# A minibinder interface with a bacterial CBS domain

The target was a bacterial CBS domain.

Target sequence: MTKVRDLMTPMPKTIGFDISVEKALVMMKECACHHLPVLDGGKLVGVLSDRDLSMAWHGSGNTKDEHLVRDLMTDTPVVIDPSAEINMAIRIMLDNKINSLIVRAEENQPWGILTSTDLLRYVMNKA

Starting binder: MKQFKELFKESEKNEVAYLAALVVLMDFGDDNGIEIDIDEDYNFDYDSLSEEEQELLDDFDEERA

All structures and effects on binding described here were computational predictions, and none was measured in a laboratory.

## Binder helix 2 and the following loop

Round 1 combined V16Y, D27S and D61W, and the modelled interaction got weaker. The new tyrosine added target N87 to its contacts, and the tryptophan reached target L120 as well as M124. However, binder D27 had hydrogen-bonded to target N99 and S116, and serine kept only N99. That loss may have mattered, although the substitutions could not be judged separately.

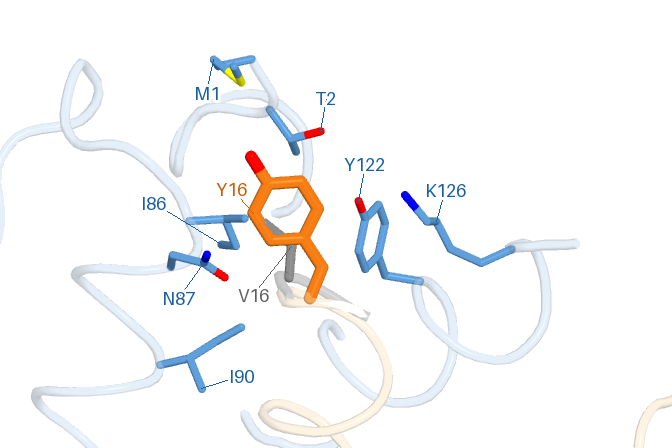
V16Y near target I86, N87 and Y122, with the old side chain gray, the new one orange and target residues blue. Only one of the repeated predictions is pictured each time, with dashes for its possible hydrogen bonds; the text goes by what most predictions agree on, which may be fewer bonds.

Round 2 tried V16P alone, which was predicted to strengthen binding. Proline kept valine's packing against target I86 and Y122 and added N87. Proline is often tolerated near the start of a helix, where its rigid ring may have helped seat this one. The variant became the parent, the design on which further substitutions were made.

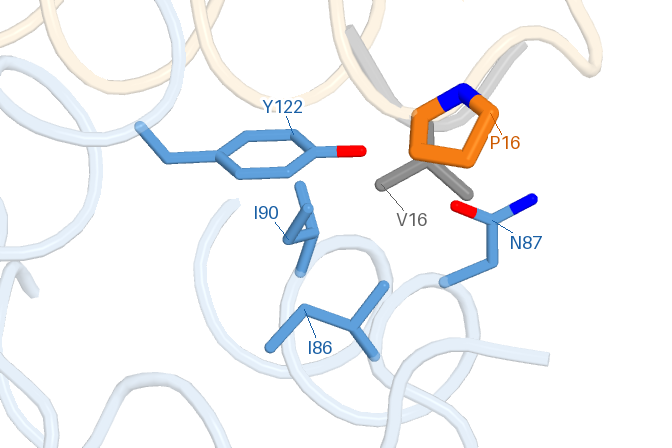
V16P beside target I86, N87, I90 and Y122.

In round 3, E15H, A21I and Y42D together underperformed badly in silico. Binder Y42 had lain against target R91, L94 and D95 and hydrogen-bonded to D95, whereas aspartate offered only a salt bridge to R91. Binder I21 met target V123, and position 15 stayed marginal. Losing the aromatic ring was a plausible cause, though it was not isolated.

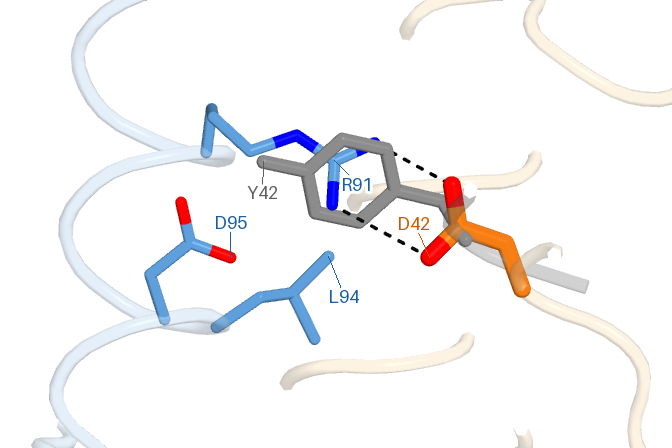
Y42D facing target R91, L94 and D95.

Round 4, D30E, left predicted affinity about the same. Both acids rested against target R51, so the extra methylene seemed to offer little by itself. The parent kept its aspartate.

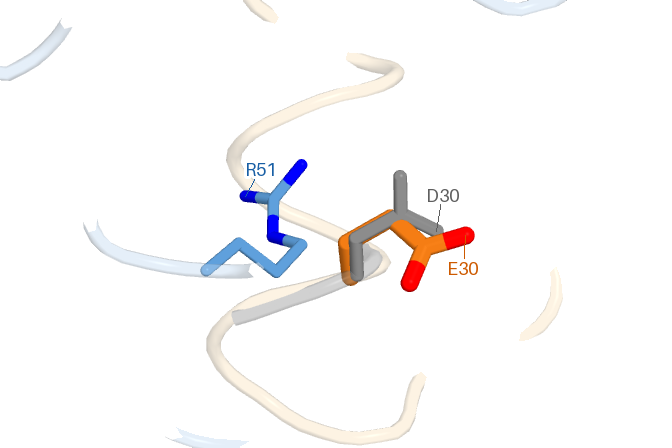
D30E next to target R51.

## Binder helix 3 and the polar contacts of helix 2

Round 5 introduced D61V, which was expected to enhance affinity. In the parent, D61 had no stable partner on the target, while valine packed against target M124. A nonpolar side chain probably suited that methionine better than a carboxylate did. Binder F4 and R64 also gained contacts with target V123 and H34, respectively, and V61 was carried forward with P16.

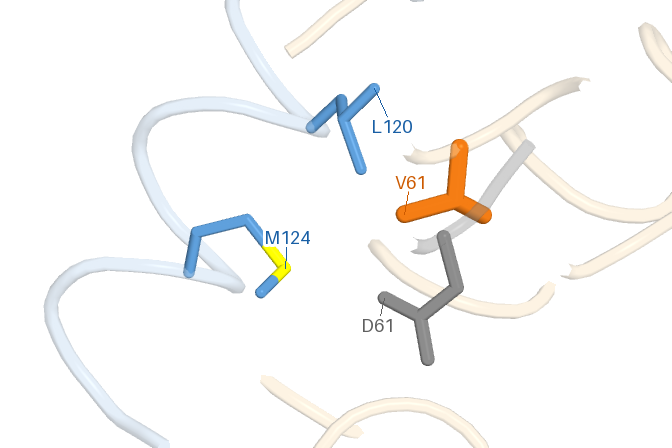
D61V near target L120 and M124, with the old binder superimposed on the new pose.

With M26Y, D27N and Y42G in round 6, the modelled interaction weakened. Binder position 26 moved from target K97 and I98 to L94. Asparagine at 27 kept the hydrogen bond to target S116 but lost the one to N99, and glycine at 42 gave up all of the tyrosine's contacts. Any of these could have contributed.

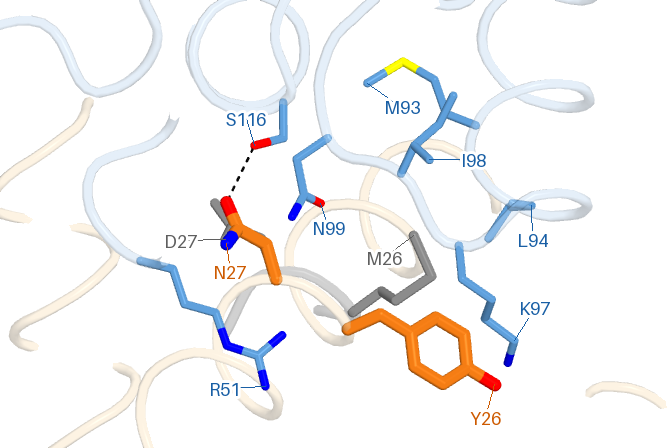
D27N and M26Y among target L94, K97, I98, N99 and S116.

## The middle of binder helix 2

Round 7 tested L19F, and predicted binding was essentially unchanged. Leucine had touched target N87 and I90, while phenylalanine lay against R91 and L94, farther along the same target helix. This looked like an even exchange of packing, and the parent retained L19.

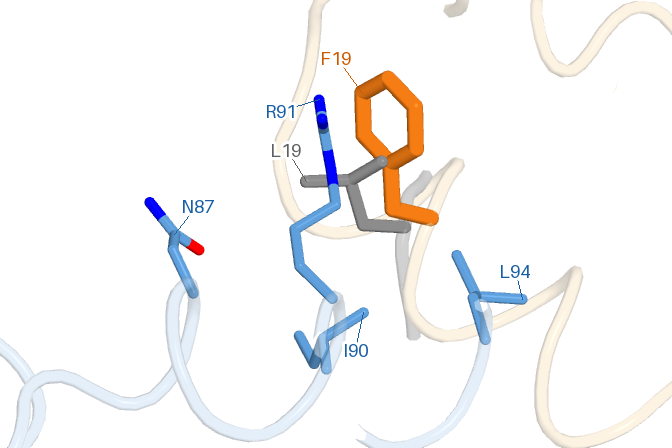
L19F alongside target N87, I90, R91 and L94.

L19A, in round 8, was predicted to weaken binding. Alanine only grazed target I90, R91 and L94, without replacing leucine's packing. Taken with the phenylalanine result, this suggested that the position needed enough nonpolar bulk to reach the target helix but was less particular about shape.

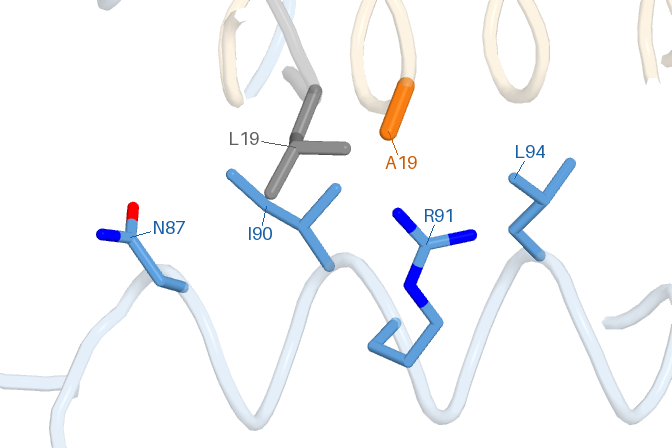
L19A opposite target N87, I90, R91 and L94.

Round 9 made A21F, which performed on a par with the parent in silico and was not kept. Alanine had hardly reached target V123, and the ring packed against it. Meanwhile, binder N14 lost its hydrogen bonds to target N87 and R91, so gains and losses may have cancelled.

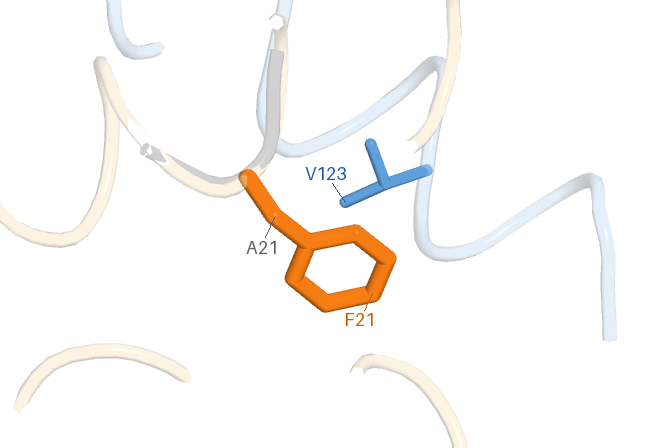
A21F beside target V123.

In round 10, V23W was expected to reduce affinity. Valine already sat among target M93, L94, S116 and L119. Tryptophan retained those neighbours, reached target N99 and hydrogen-bonded to the backbone of I98, so its own contacts did not explain the result. Perhaps the large indole disturbed the way the rest of the helix lay.

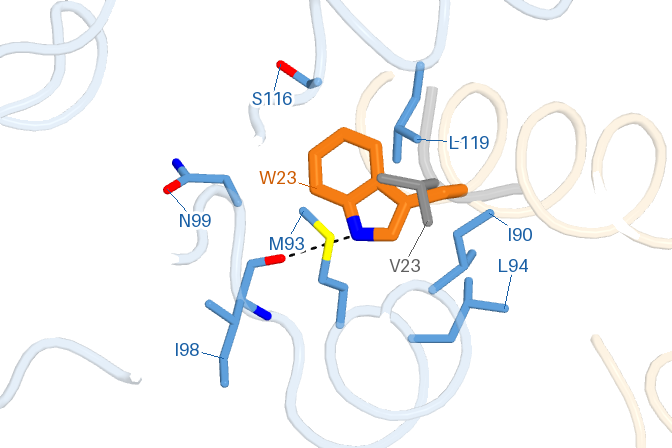
V23W surrounded by target M93, L94, I98, N99, S116 and L119.

## The ends of the binder chain

Round 11 brought together M1I, Q3I and R64V, and the modelled interaction became much weaker. Binder position 1 lost its contact with target M124, although I3 gained packing against target V123 and A127. At the other end, valine at 64 touched target L120, whereas arginine had reached H34. The cost could not be assigned to either end alone.

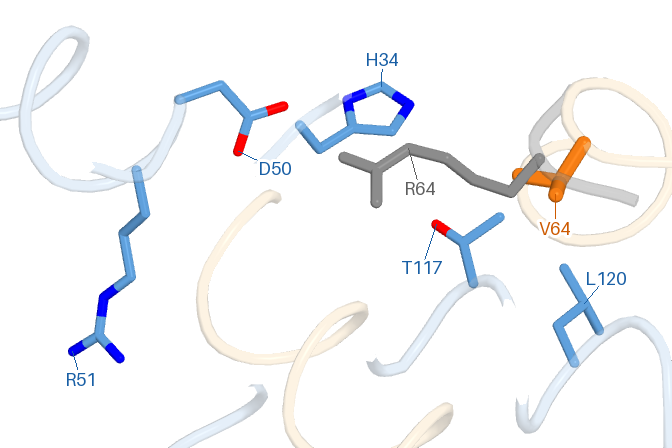
R64V with target H34, D50, R51, T117 and L120.

Round 12 changed only R64H, and the variant underperformed in silico. Histidine still packed against target H34, so simply touching that residue appeared insufficient. Binder D27 lost its packing against target S116, while D30 gained a salt bridge to target R51. These shifts gave no clear explanation, though arginine's length or charge may have been useful.

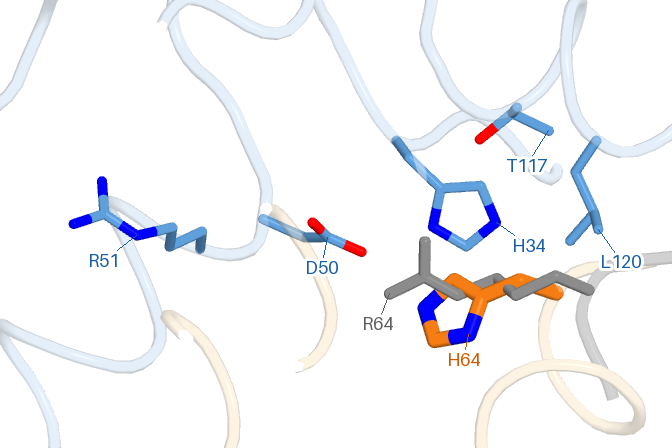
R64H near target H34, D50 and L120.

## The edges of the interface

Round 13 combined M26R, D30E and E62M, which were predicted to strengthen binding greatly. Binder M26 had packed against target K97 and I98. Arginine kept K97 and donated a hydrogen bond to the backbone of target M93. Binder E30 stayed against target R51 and hydrogen-bonded to N99, while position 62 had no lasting target contact before or after. In binder helix 1, L7 gained target M124 and E10 gained A127.

Because D30E alone had been neutral in an earlier parent, the gain probably required at least one of its companions. All three substitutions passed into the new parent.

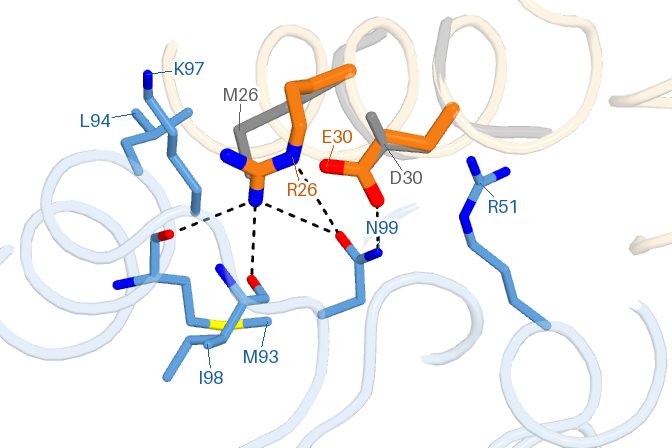
M26R and D30E with target R51, M93, K97, I98 and N99.

In round 14, E10M, P16A and V61E were expected to reduce affinity sharply. Methionine at 10 preserved the contact with target A127. Alanine at 16 kept target Y122 but lost I86 and N87, and glutamate at 61 lost the packing that valine, in this parent, made against target L120. Both losses fitted the earlier gains from P16 and V61, though their shares were unknown.

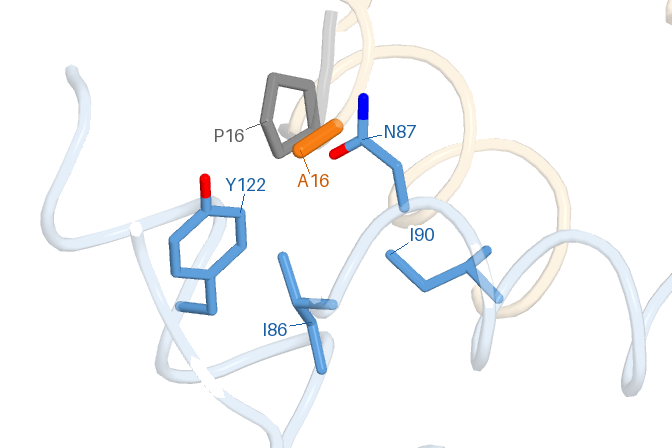
P16A beside target I86, N87, I90 and Y122.

Round 15 tried L7K, and the modelled interaction got far weaker. Leucine had packed against target M124 and A127, while lysine touched only A127. Binder E10 also lost target A127, and L22 lost target L94. A charged group probably suited this nonpolar patch poorly, and the distant losses suggested a wider shift in the binder's seating.

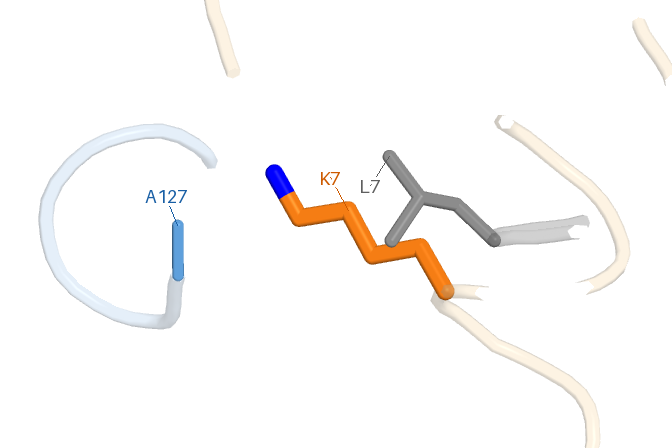
L7K near target A127, with the old binder superimposed on the new pose.

## Along the binding face of helix 2

Round 16 introduced A17W, A20Y and D27H, and the design underperformed by a wide margin in silico. Binder A20 had touched target L119, whereas tyrosine also spread across I86, I90, Y122 and V123. Position 17 switched from target K126 to V123, and histidine at 27 lost the hydrogen bond to target N99. The large rings may have crowded a close-fitting face, but their effect was confounded with the polar loss.

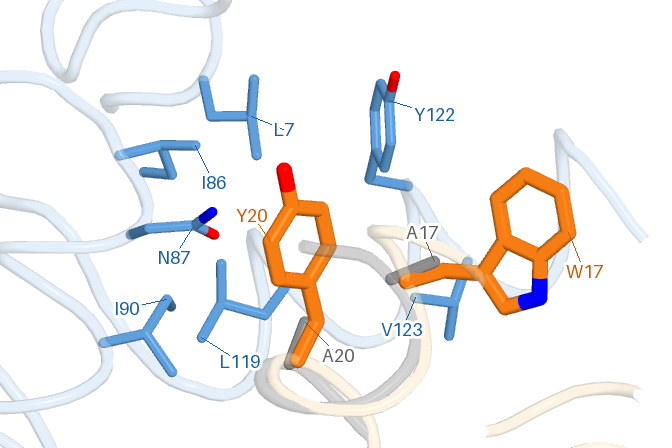
A20Y and A17W among target I86, I90, L119, Y122 and V123.

D27Y alone, in round 17, was predicted to weaken binding. Tyrosine still packed against target N99 and S116 but hydrogen-bonded to neither, and contacts elsewhere were unchanged. This was the cleanest evidence that the aspartate mattered as a hydrogen-bond acceptor. Serine, asparagine and histidine had each lost part of that bonding too.

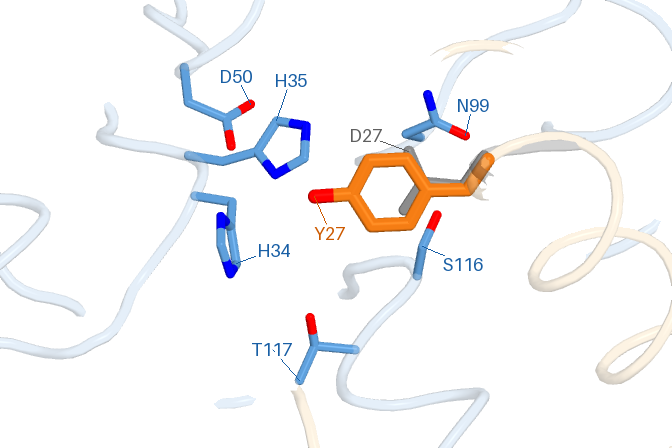
D27Y near target H34, N99, S116 and T117.

Round 18 made L22A, which was expected to reduce affinity substantially. Alanine still touched target L94, as leucine had, so the local contact did not account for the size of the effect. A methyl group presumably covered much less of that nonpolar surface. Contacts also shifted in binder helix 1, where L7 exchanged target M124 for V123.

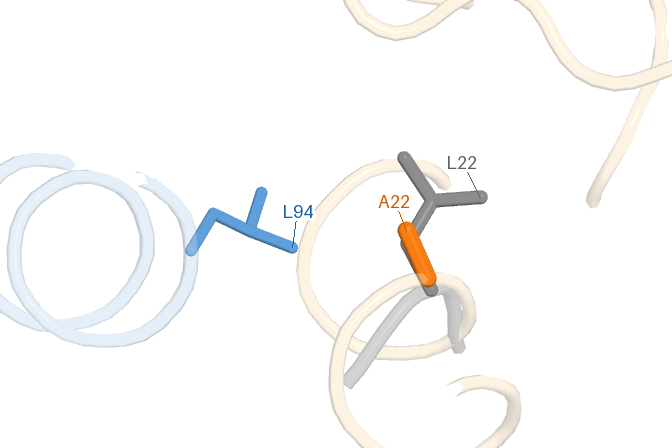
L22A against target L94.

In round 19, L19M made no appreciable difference to the modelled interaction and was not adopted. Methionine packed against target I90 and R91, just as leucine did in this parent. That agreed with a position that accepted several sizeable nonpolar side chains.

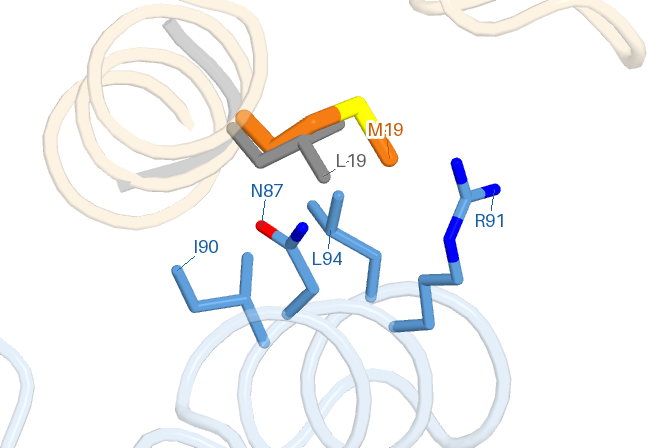
L19M alongside target N87, I90, R91 and L94.

## The interface as a whole

The best design was the parent established in round 13, carrying V16P, M26R, D30E, D61V and E62M. It far outperformed the starting binder in silico, and its interface was predicted with confidence.

Final binder: MKQFKELFKESEKNEPAYLAALVVLRDFGEDNGIEIDIDEDYNFDYDSLSEEEQELLDDFVMERA

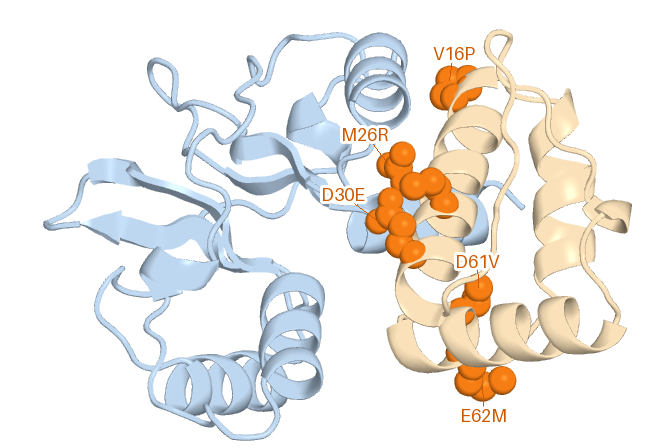
The final complex, with the target pale blue, the binder pale orange and side chains that differ from the start shown as orange spheres.

The predictions favored a binder whose helix 2 laid a closely fitted nonpolar face across target I86, I90, L94 and L119. That meant proline at binder position 16, a sizeable hydrophobic residue at 19, leucine at 22 and a compact valine at 23. Nonpolar residues at binder positions 7 and 61 extended the packing to target L120, M124 and A127.

Around that face, they favored aspartate at binder position 27 to hydrogen-bond with target N99 and S116, and arginine at 64 beside target H34. Support for binder A20, R26, E30 and Y42 came only from combined substitutions and was less certain.

The models argued against trimming binder L19 or L22 to alanine, putting lysine at 7 or an acid at 61, and placing large aromatic rings at 23 or 27. Added bulk often brought new contacts without improving predicted affinity, which seemed to depend more on matching each side chain's size and polarity to its patch of the target.